Substitutions in a nanobody against a bacterial ACT domain-containing protein

Target, the ACT domain-containing protein: MTQFLLSFDTDYRASVLELLRATKGVRLVSAPAADGTVRIEIKAPNLDDETTLLRSVEEIPGVLDVRVQRH

Starting nanobody, numbered sequentially like the target: QVQLVESGGGLVQAGDSLRLSCAASGRTFGTVTMGWFRQALGKEREFVAVILYSLGKFYYTDSVKGRFTISRDNAKNTVYLQMNSLKPEDTAVYYCARVVSESVDDEDEITSKIYWGQGTQVTVSS

Modelled complex:
């Protein structure tokens, strides 16, 4: 299960969080920080679907950067 | 590099329909998320409708579900917002947005950037 650190423009905080919440297969695993970061998990049945979800998250208006976190 | 031009706004009465258009110019390929945001006087800009390209899914803020429909014409490089059953609370400046994900070719990150249109006013009187 792969976690990602997502950075977003705080001017679009509400929109980003609403769209993340609406995107099936994406789960927030931390509270969003005031500086515009949040950890998410991506759950998909295969690698191709996981890649598609990741790209979709990167495409959300207001998302600045998504980085993989390994643990 | 990408320019967005909105059109179709205006003054209408409650219950009317309007169709907004957003034409994109410049070099664009079909892997681009597009959407509509709005900003009412004294309020923060909020998303209205978004097409997430990679999933091919359409998302709407709750207050417009069932009344607004976003659509896309790839041949014209244009996105539309069909607004039916308009209410006074839909009064706002409507902005087209296009999200482009870019690899920063000399640095350490991939970034996404929002390109905005100039906005078109929609006013719904009771």
């Amino acid at each position: 299960m792969t976690q990602f650190l997502l950075s977003f423009d705080t001017d679009y905080r509400a929109s980003v969080l609403e769209l993340l919440r609406a995107t099936k297969g994406v789960r927030l695993v931390s509270a969003p920080a005031a500086d515009g970061t949040v950890r998410i998990e991506i759950k998909a049945p295969n690698l191709d679907d996981e890649t598609t979800l990741l790209r979709s998250v990167e495409e959300i208006p207001g998302v600045l950067d998504v980085r993989v976190q390994r643990h | 590099q990408v320019q967005l031009v909105e059109s179709g706004g205006g003054l209408v009465q409650a219950g009317d329909s309007l169709r907004l258009s957003c034409a994109a110019s410049g070099r664009t390929f079909g892997t681009v998320t597009m959407g509509w945001f709005r900003q009412a006087l004294g309020k923060e800009r909020e998303f209205v409708a978004v097409i997430l390209y990679s999933l091919g899914k359409f998302y709407y803020t709750d207050s417009v579900k069932g009344r607004f429909t976003i659509s896309r014409d790839n041949a014209k490089n244009t996105v539309y917002l069909q607004m039916n059953s308009l209410k006074p609370e839909d009064t706002a400046v409507y902005y087209c947005a296009r999200v482009v994900s870019e690899s920063v070719d000399d640095e350490d990150e991939i970034t996404s950037k929002i390109y905005w249109g100039q906005g078109t006013q929609v006013t719904v009187s009771s």

All structures and binding effects described here were computed, and none was measured.

Design 1. Tryptophan in place of Tyr53, in the nanobody's CDR2, was predicted to weaken binding. The tyrosine had hydrogen-bonded to target Glu59 through its backbone, which tryptophan could in principle also do. The variant could not be placed reliably on the target, so the cause was unclear. The starting design remained the parent sequence.

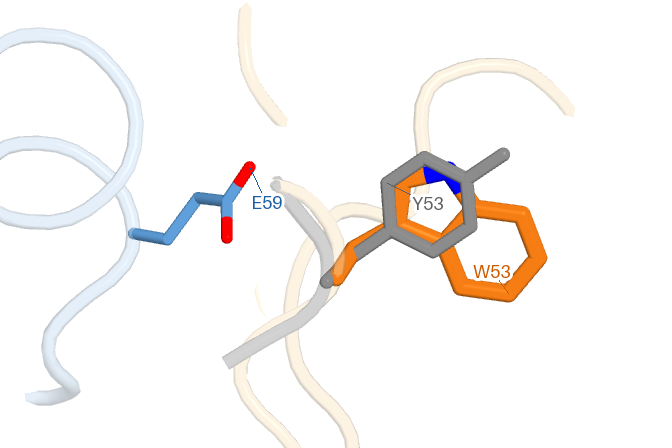
Tryptophan (orange) in place of Tyr53 (gray), with target Glu59 (blue). These views use one predicted model apiece and draw its polar contacts as dashes; a bond that most other predictions lack is treated as absent in the text.

Design 2. Threonine in place of Leu55, in CDR2, left predicted binding about unchanged. Leucine had rested against Thr52, Leu53 and Ser56 of a target helix, with a backbone hydrogen bond to Ser56. The smaller, more polar threonine only grazed Thr52 and Ser56, suggesting that leucine's contacts contributed little. The substitution was not kept.

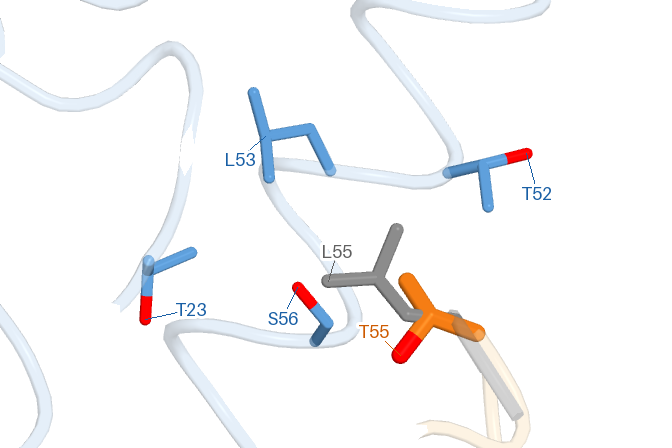
Threonine in place of Leu55, with target Thr23, Thr52, Leu53 and Ser56.

Design 3. Isoleucine in place of Val99, in CDR3, was disfavored by the calculation. Valine had fitted against target Glu59 and Pro61, where a helix gives way to a loop. Isoleucine adds just one carbon, yet no dependable model of the complex emerged, perhaps because this spot had little spare room. Valine stayed.

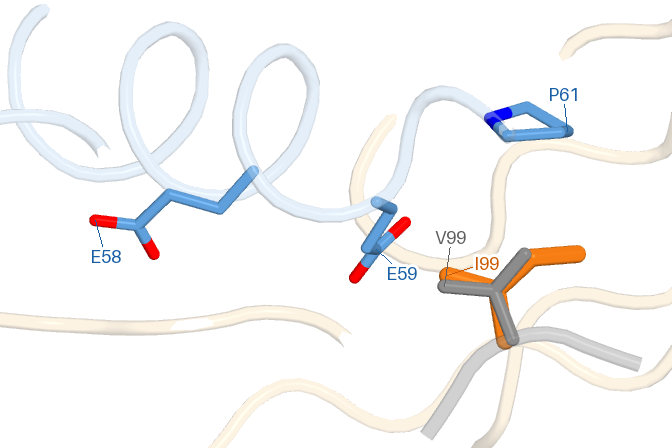
Isoleucine in place of Val99, with target Glu58, Glu59 and Pro61.

Design 4. Threonine in place of Val50 in CDR2, together with valine in place of Ile114 in CDR3, gave a large predicted loss. Both original side chains had lain against target Pro61, and Ile114 also met target Tyr12. The variant's placement was uncertain. Adding a hydroxyl on one side of the proline and removing a carbon on another may have spoiled its nonpolar surroundings, but the two effects could not be separated. Neither substitution was kept.

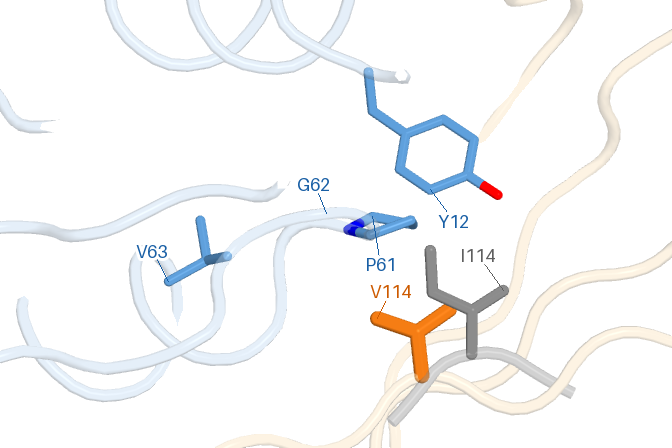
Valine in place of Ile114, with target Tyr12, Pro61, Gly62 and Val63.

Design 5. With serine in place of Ile110, in CDR3, the score showed no real difference. Isoleucine had only brushed target Leu64 and Asp65, and serine was similarly loose beside target Glu58. Elsewhere, nanobody Thr33 shifted its hydrogen bond to the backbone of target Glu59 and met target Pro61, while nanobody Val32 reached Glu59 and Val50 left Pro61. Position 110 appeared peripheral, and the parent sequence stood.

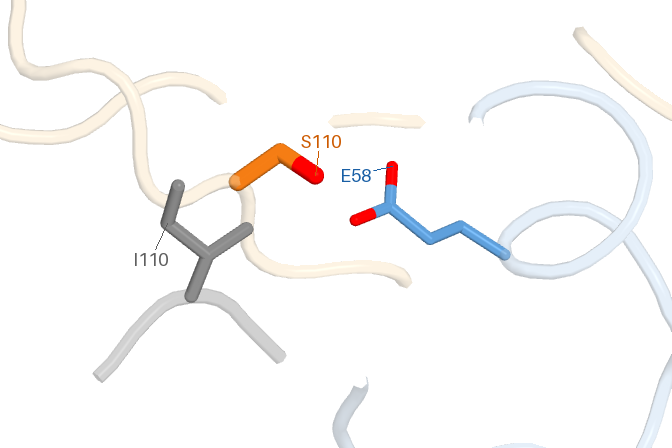
Serine in place of Ile110, with target Glu58.

Design 6. Leucine in place of Val50 was strongly disfavored by the calculation. Valine's contact had been with the ring of target Pro61, and the leucine variant yielded no trustworthy binding arrangement. Since leucine is also hydrophobic, the likely difficulty was its greater length or different branching. Val50 was retained.

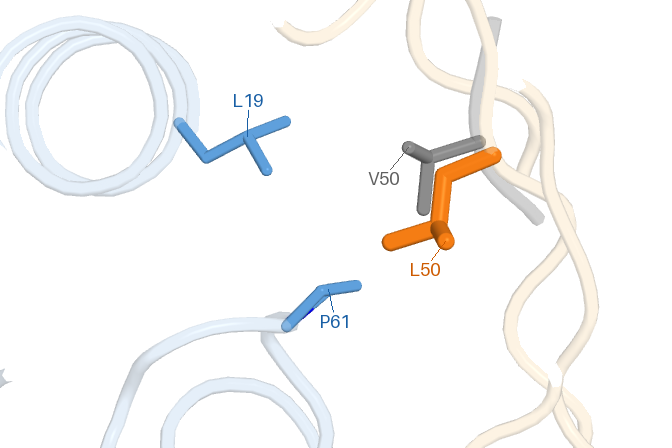
Leucine in place of Val50, with target Leu19 and Pro61.

Design 7. Histidine in place of Ser54, in CDR2, was inferior by the score. Serine had nestled against target Arg55 and Ser56 and hydrogen-bonded to target Glu59 through both its backbone and its hydroxyl. No reliable complex was obtained with histidine, whose ring probably could not reproduce that close approach to the helix. Serine stayed.

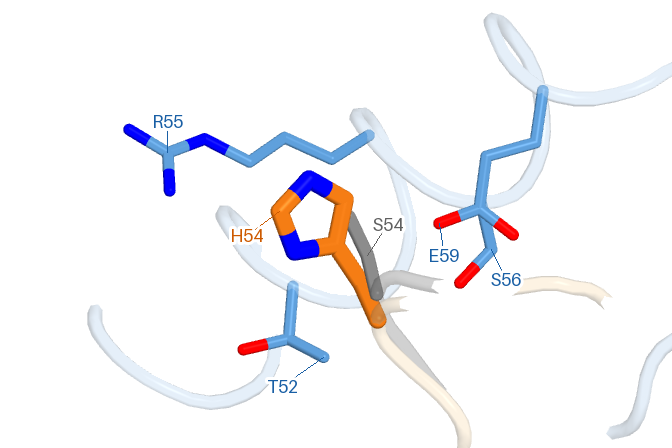
Histidine in place of Ser54, with target Thr52, Arg55, Ser56 and Glu59.

Design 8. Arginine in place of Ser101, in CDR3, was predicted to strengthen binding. Serine had scarcely reached target Glu58 and Glu59, whereas the long arginine side chain lay against Glu58. In addition, nanobody Val50 gained contact with target Leu19, and nanobody Glu109 no longer sat near the like charge of target Asp65. A positive residue plausibly suited this acidic area, although no salt bridge from the arginine appeared in this model. This design became the parent sequence.

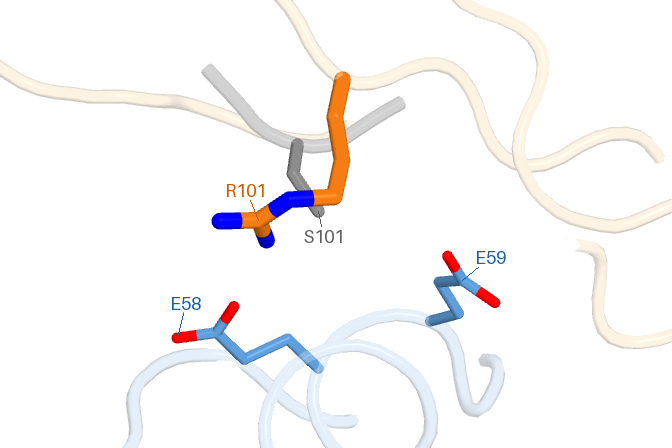
Arginine in place of Ser101, with target Glu58 and Glu59.

Design 9. Arginine in place of Tyr59, in CDR2, reduced predicted binding. The tyrosine had covered Leu19 and Ala22 on a target helix, while arginine kept only Leu19. Nanobody Val50, Leu52 and Arg101 also lost their contacts with target Leu19, Ile60 and Glu58, respectively. A charged group may have been a poor match for this nonpolar patch, and the substitution was dropped.

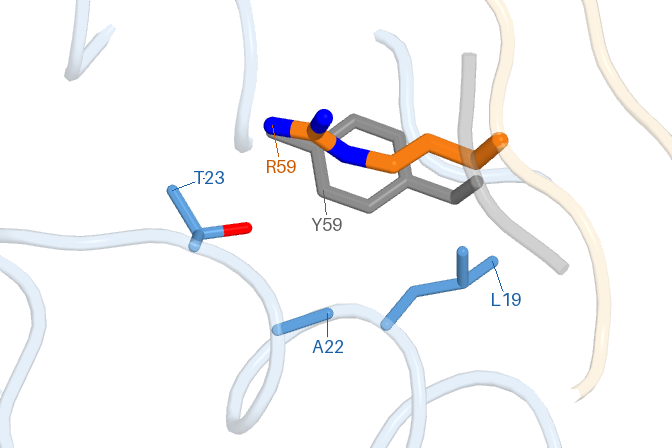
Arginine in place of Tyr59, with target Leu19, Ala22 and Thr23.

Design 10. Valine in place of Tyr59 produced neither a clear predicted gain nor a loss. Like arginine, it met target Leu19 without reaching Ala22, and the same contacts of nanobody Val50 and Leu52 disappeared. Those shared losses therefore seemed insufficient to explain design 9. Arginine's charge, or the accompanying loss of the contact between nanobody Arg101 and target Glu58, was a likelier cause. Tyrosine stayed in the parent sequence.

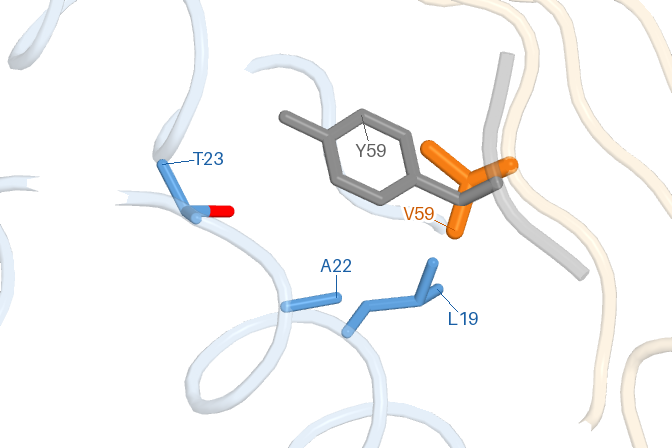
Valine in place of Tyr59, with target Leu19, Ala22 and Thr23.

Design 11. Valine in place of Thr33, in CDR1, was predicted to weaken binding greatly. In the parent sequence, threonine had hydrogen-bonded to the backbone of target Glu59 and touched target Pro61. The variant had no well-defined position on the target. Valine has nearly the same shape but carries a methyl where threonine has a hydroxyl, which pointed to that hydrogen bond as important. Thr33 was retained.

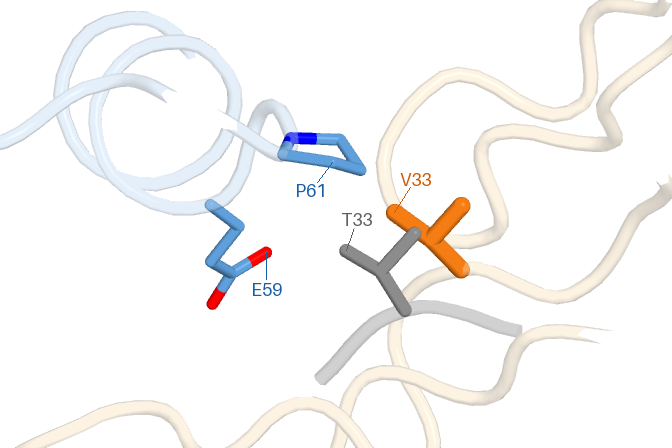
Valine in place of Thr33, with target Glu59 and Pro61.

Design 12. Isoleucine in place of Leu52 in CDR2, combined with tyrosine in place of Arg101, gave a predicted loss. Leucine had contacted target Glu59 and Ile60, while isoleucine met target Ser56 and Glu59. Nanobody Ser54 exchanged its packing against Ser56 for a hydrogen bond to that residue's backbone. Tyrosine made only glancing contact with target Glu58 and lacked arginine's positive charge. That was a plausible cause, though the pairing left it unproven, and neither substitution was kept.

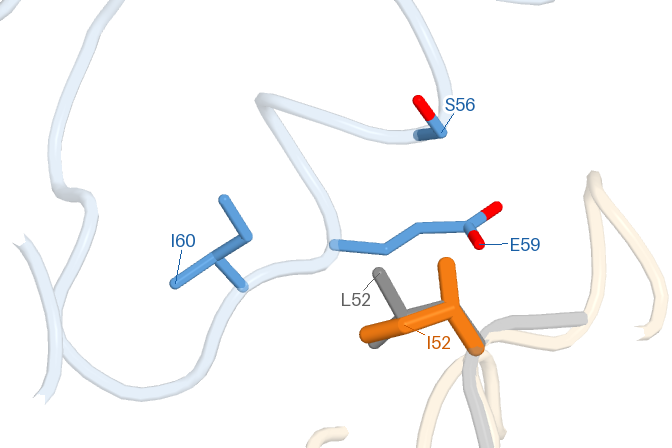
Isoleucine in place of Leu52, with target Ser56, Glu59 and Ile60.

Design 13. Tyrosine in place of Leu52 was far inferior by the score. Leucine had been tucked against target Glu59 and Ile60, and the variant could not be positioned with any certainty. A long, rigid aromatic side chain was probably too bulky for this spot at the end of the helix. The parent sequence stood.

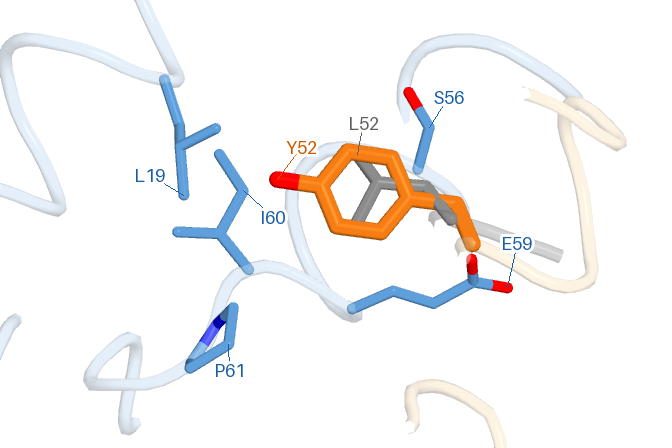
Tyrosine in place of Leu52, with target Leu19, Ser56, Glu59, Ile60 and Pro61.

Design 14. Threonine in place of Leu55, now in a parent sequence carrying Arg101, was favored by the calculation. Leucine had leaned on target Leu53 and Ser56, and threonine again only skimmed target Thr52 and Ser56. Farther away, nanobody framework residue Phe37 gained contact with target Tyr12. The local contacts did not explain the gain, though the nanobody may have settled a little differently. The contrast with design 2 suggested that the effect depended on the surrounding sequence. This design became the parent sequence.

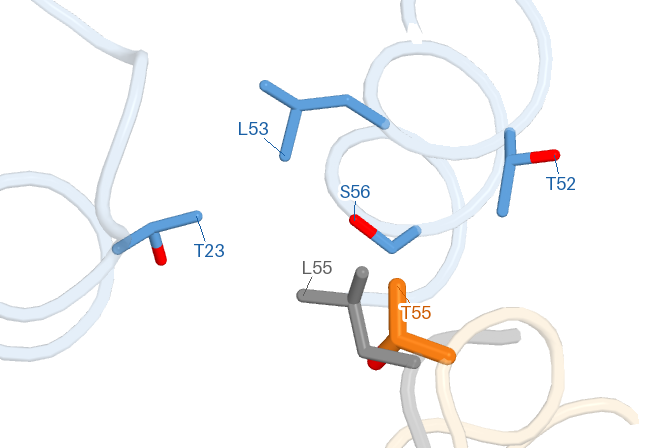
Threonine in place of Leu55, with target Thr23, Thr52, Leu53 and Ser56.

Design 15. With isoleucine in place of Leu52 and tyrosine in place of Ile110, predicted binding was improved. In this parent sequence leucine had contacted target Ser56 and Ile60, and isoleucine kept both while adding target Glu59. Tyr110 stayed at the fringe of target Leu64 and Asp65, as isoleucine had, but nanobody Arg101 gained a salt bridge to Asp65. Either the fuller packing or the charge pairing could have helped, and neither substitution was tested alone. Both were carried into the new parent sequence.

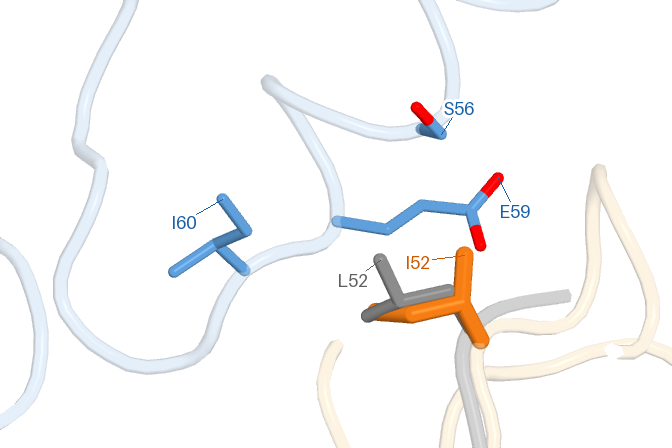
Isoleucine in place of Leu52, with target Ser56, Glu59 and Ile60.

Design 16. Glycine in place of Thr55, along with isoleucine in place of Ser112 in CDR3, was predicted to weaken binding. Glycine gave up only a faint contact with target Ser56. Serine had hydrogen-bonded through its hydroxyl to the backbone of target Glu58, and backbone to backbone with Leu64 of a target strand. Isoleucine made neither bond and sat loosely by target Glu58, Val63 and Leu64. Nanobody Thr111 also lost its hydrogen bond to Leu64, and Arg101 lost its hold on Glu58 and Asp65. This disruption pointed toward position 112, although glycine's flexibility could have contributed. Both substitutions were dropped.

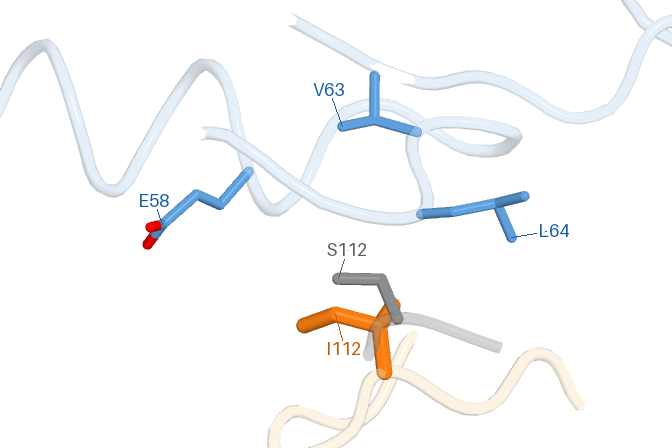
Isoleucine in place of Ser112, with target Glu58, Val63 and Leu64.

Design 17. Tyrosine in place of Thr33 and asparagine in place of Tyr59 together caused a large predicted loss. Threonine had sat against target Glu59 and hydrogen-bonded to it, while Tyr59 had covered target Leu19 and Ala22. No credible complex was modelled. A bulky ring may have crowded the first site, and a polar amide may have suited the second poorly, but their shares could not be separated. Neither was kept.

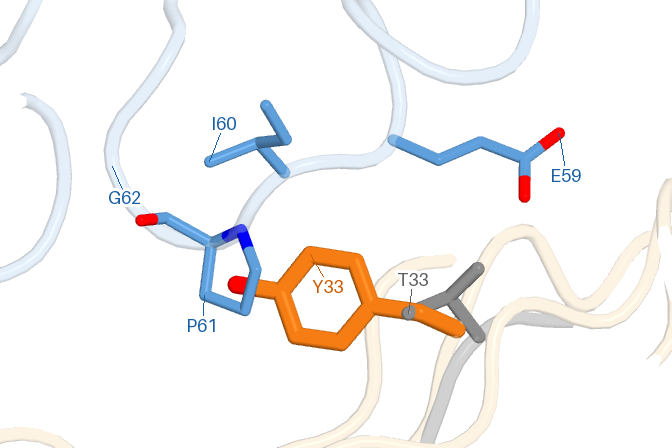
Tyrosine in place of Thr33, with the variant laid onto the parent sequence's pose beside target Glu59, Ile60, Pro61 and Gly62.

The best overall was design 15, which differed from the start by Ile52, Thr55, Arg101 and Tyr110. It showed a large predicted gain over the starting nanobody, and its interface was modelled with confidence.

Final sequence: QVQLVESGGGLVQAGDSLRLSCAASGRTFGTVTMGWFRQALGKEREFVAVIIYSTGKFYYTDSVKGRFTISRDNAKNTVYLQMNSLKPEDTAVYYCARVVRESVDDEDEYTSKIYWGQGTQVTVSS

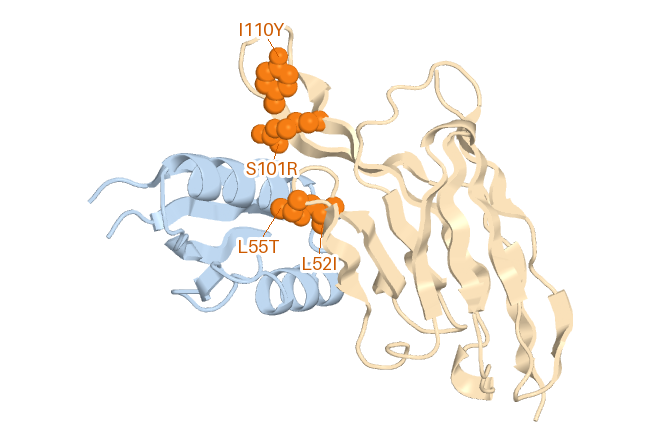
The final complex, with the target in pale blue, the nanobody in pale orange and the side chains that differ from the start as orange spheres.

The predictions favored a close fit around target Glu59, Ile60 and Pro61. Nanobody Thr33, Ser54 and the backbone of Tyr53 hydrogen-bonded to Glu59, and small hydroxyl side chains were preferred at positions 33 and 54. Val50, Val99, Ile114 and Phe37 surrounded Pro61, with valine favored over even slightly larger residues at 50 and 99. Position 52 suited isoleucine or leucine, but not tyrosine.

Beside this core, the calculation favored arginine at nanobody position 101, which in the final model formed salt bridges with target Glu58 and Asp65. Serine at 112 appeared useful for holding CDR3 against the backbone of target Glu58 and Leu64. Nanobody Phe47 and Tyr59 covered the helix around target Leu19, where position 59 tolerated valine but fared worse with arginine. Framework Thr61 hydrogen-bonded to target Glu18 and Trp116 rested on target Tyr12, though neither was varied. Positions 55 and 110 were more forgiving, with threonine at 55 favored once Arg101 was present. The predictions argued mainly against adding bulk near target Glu59 and Pro61 and against removing the hydroxyls that anchored the nanobody there.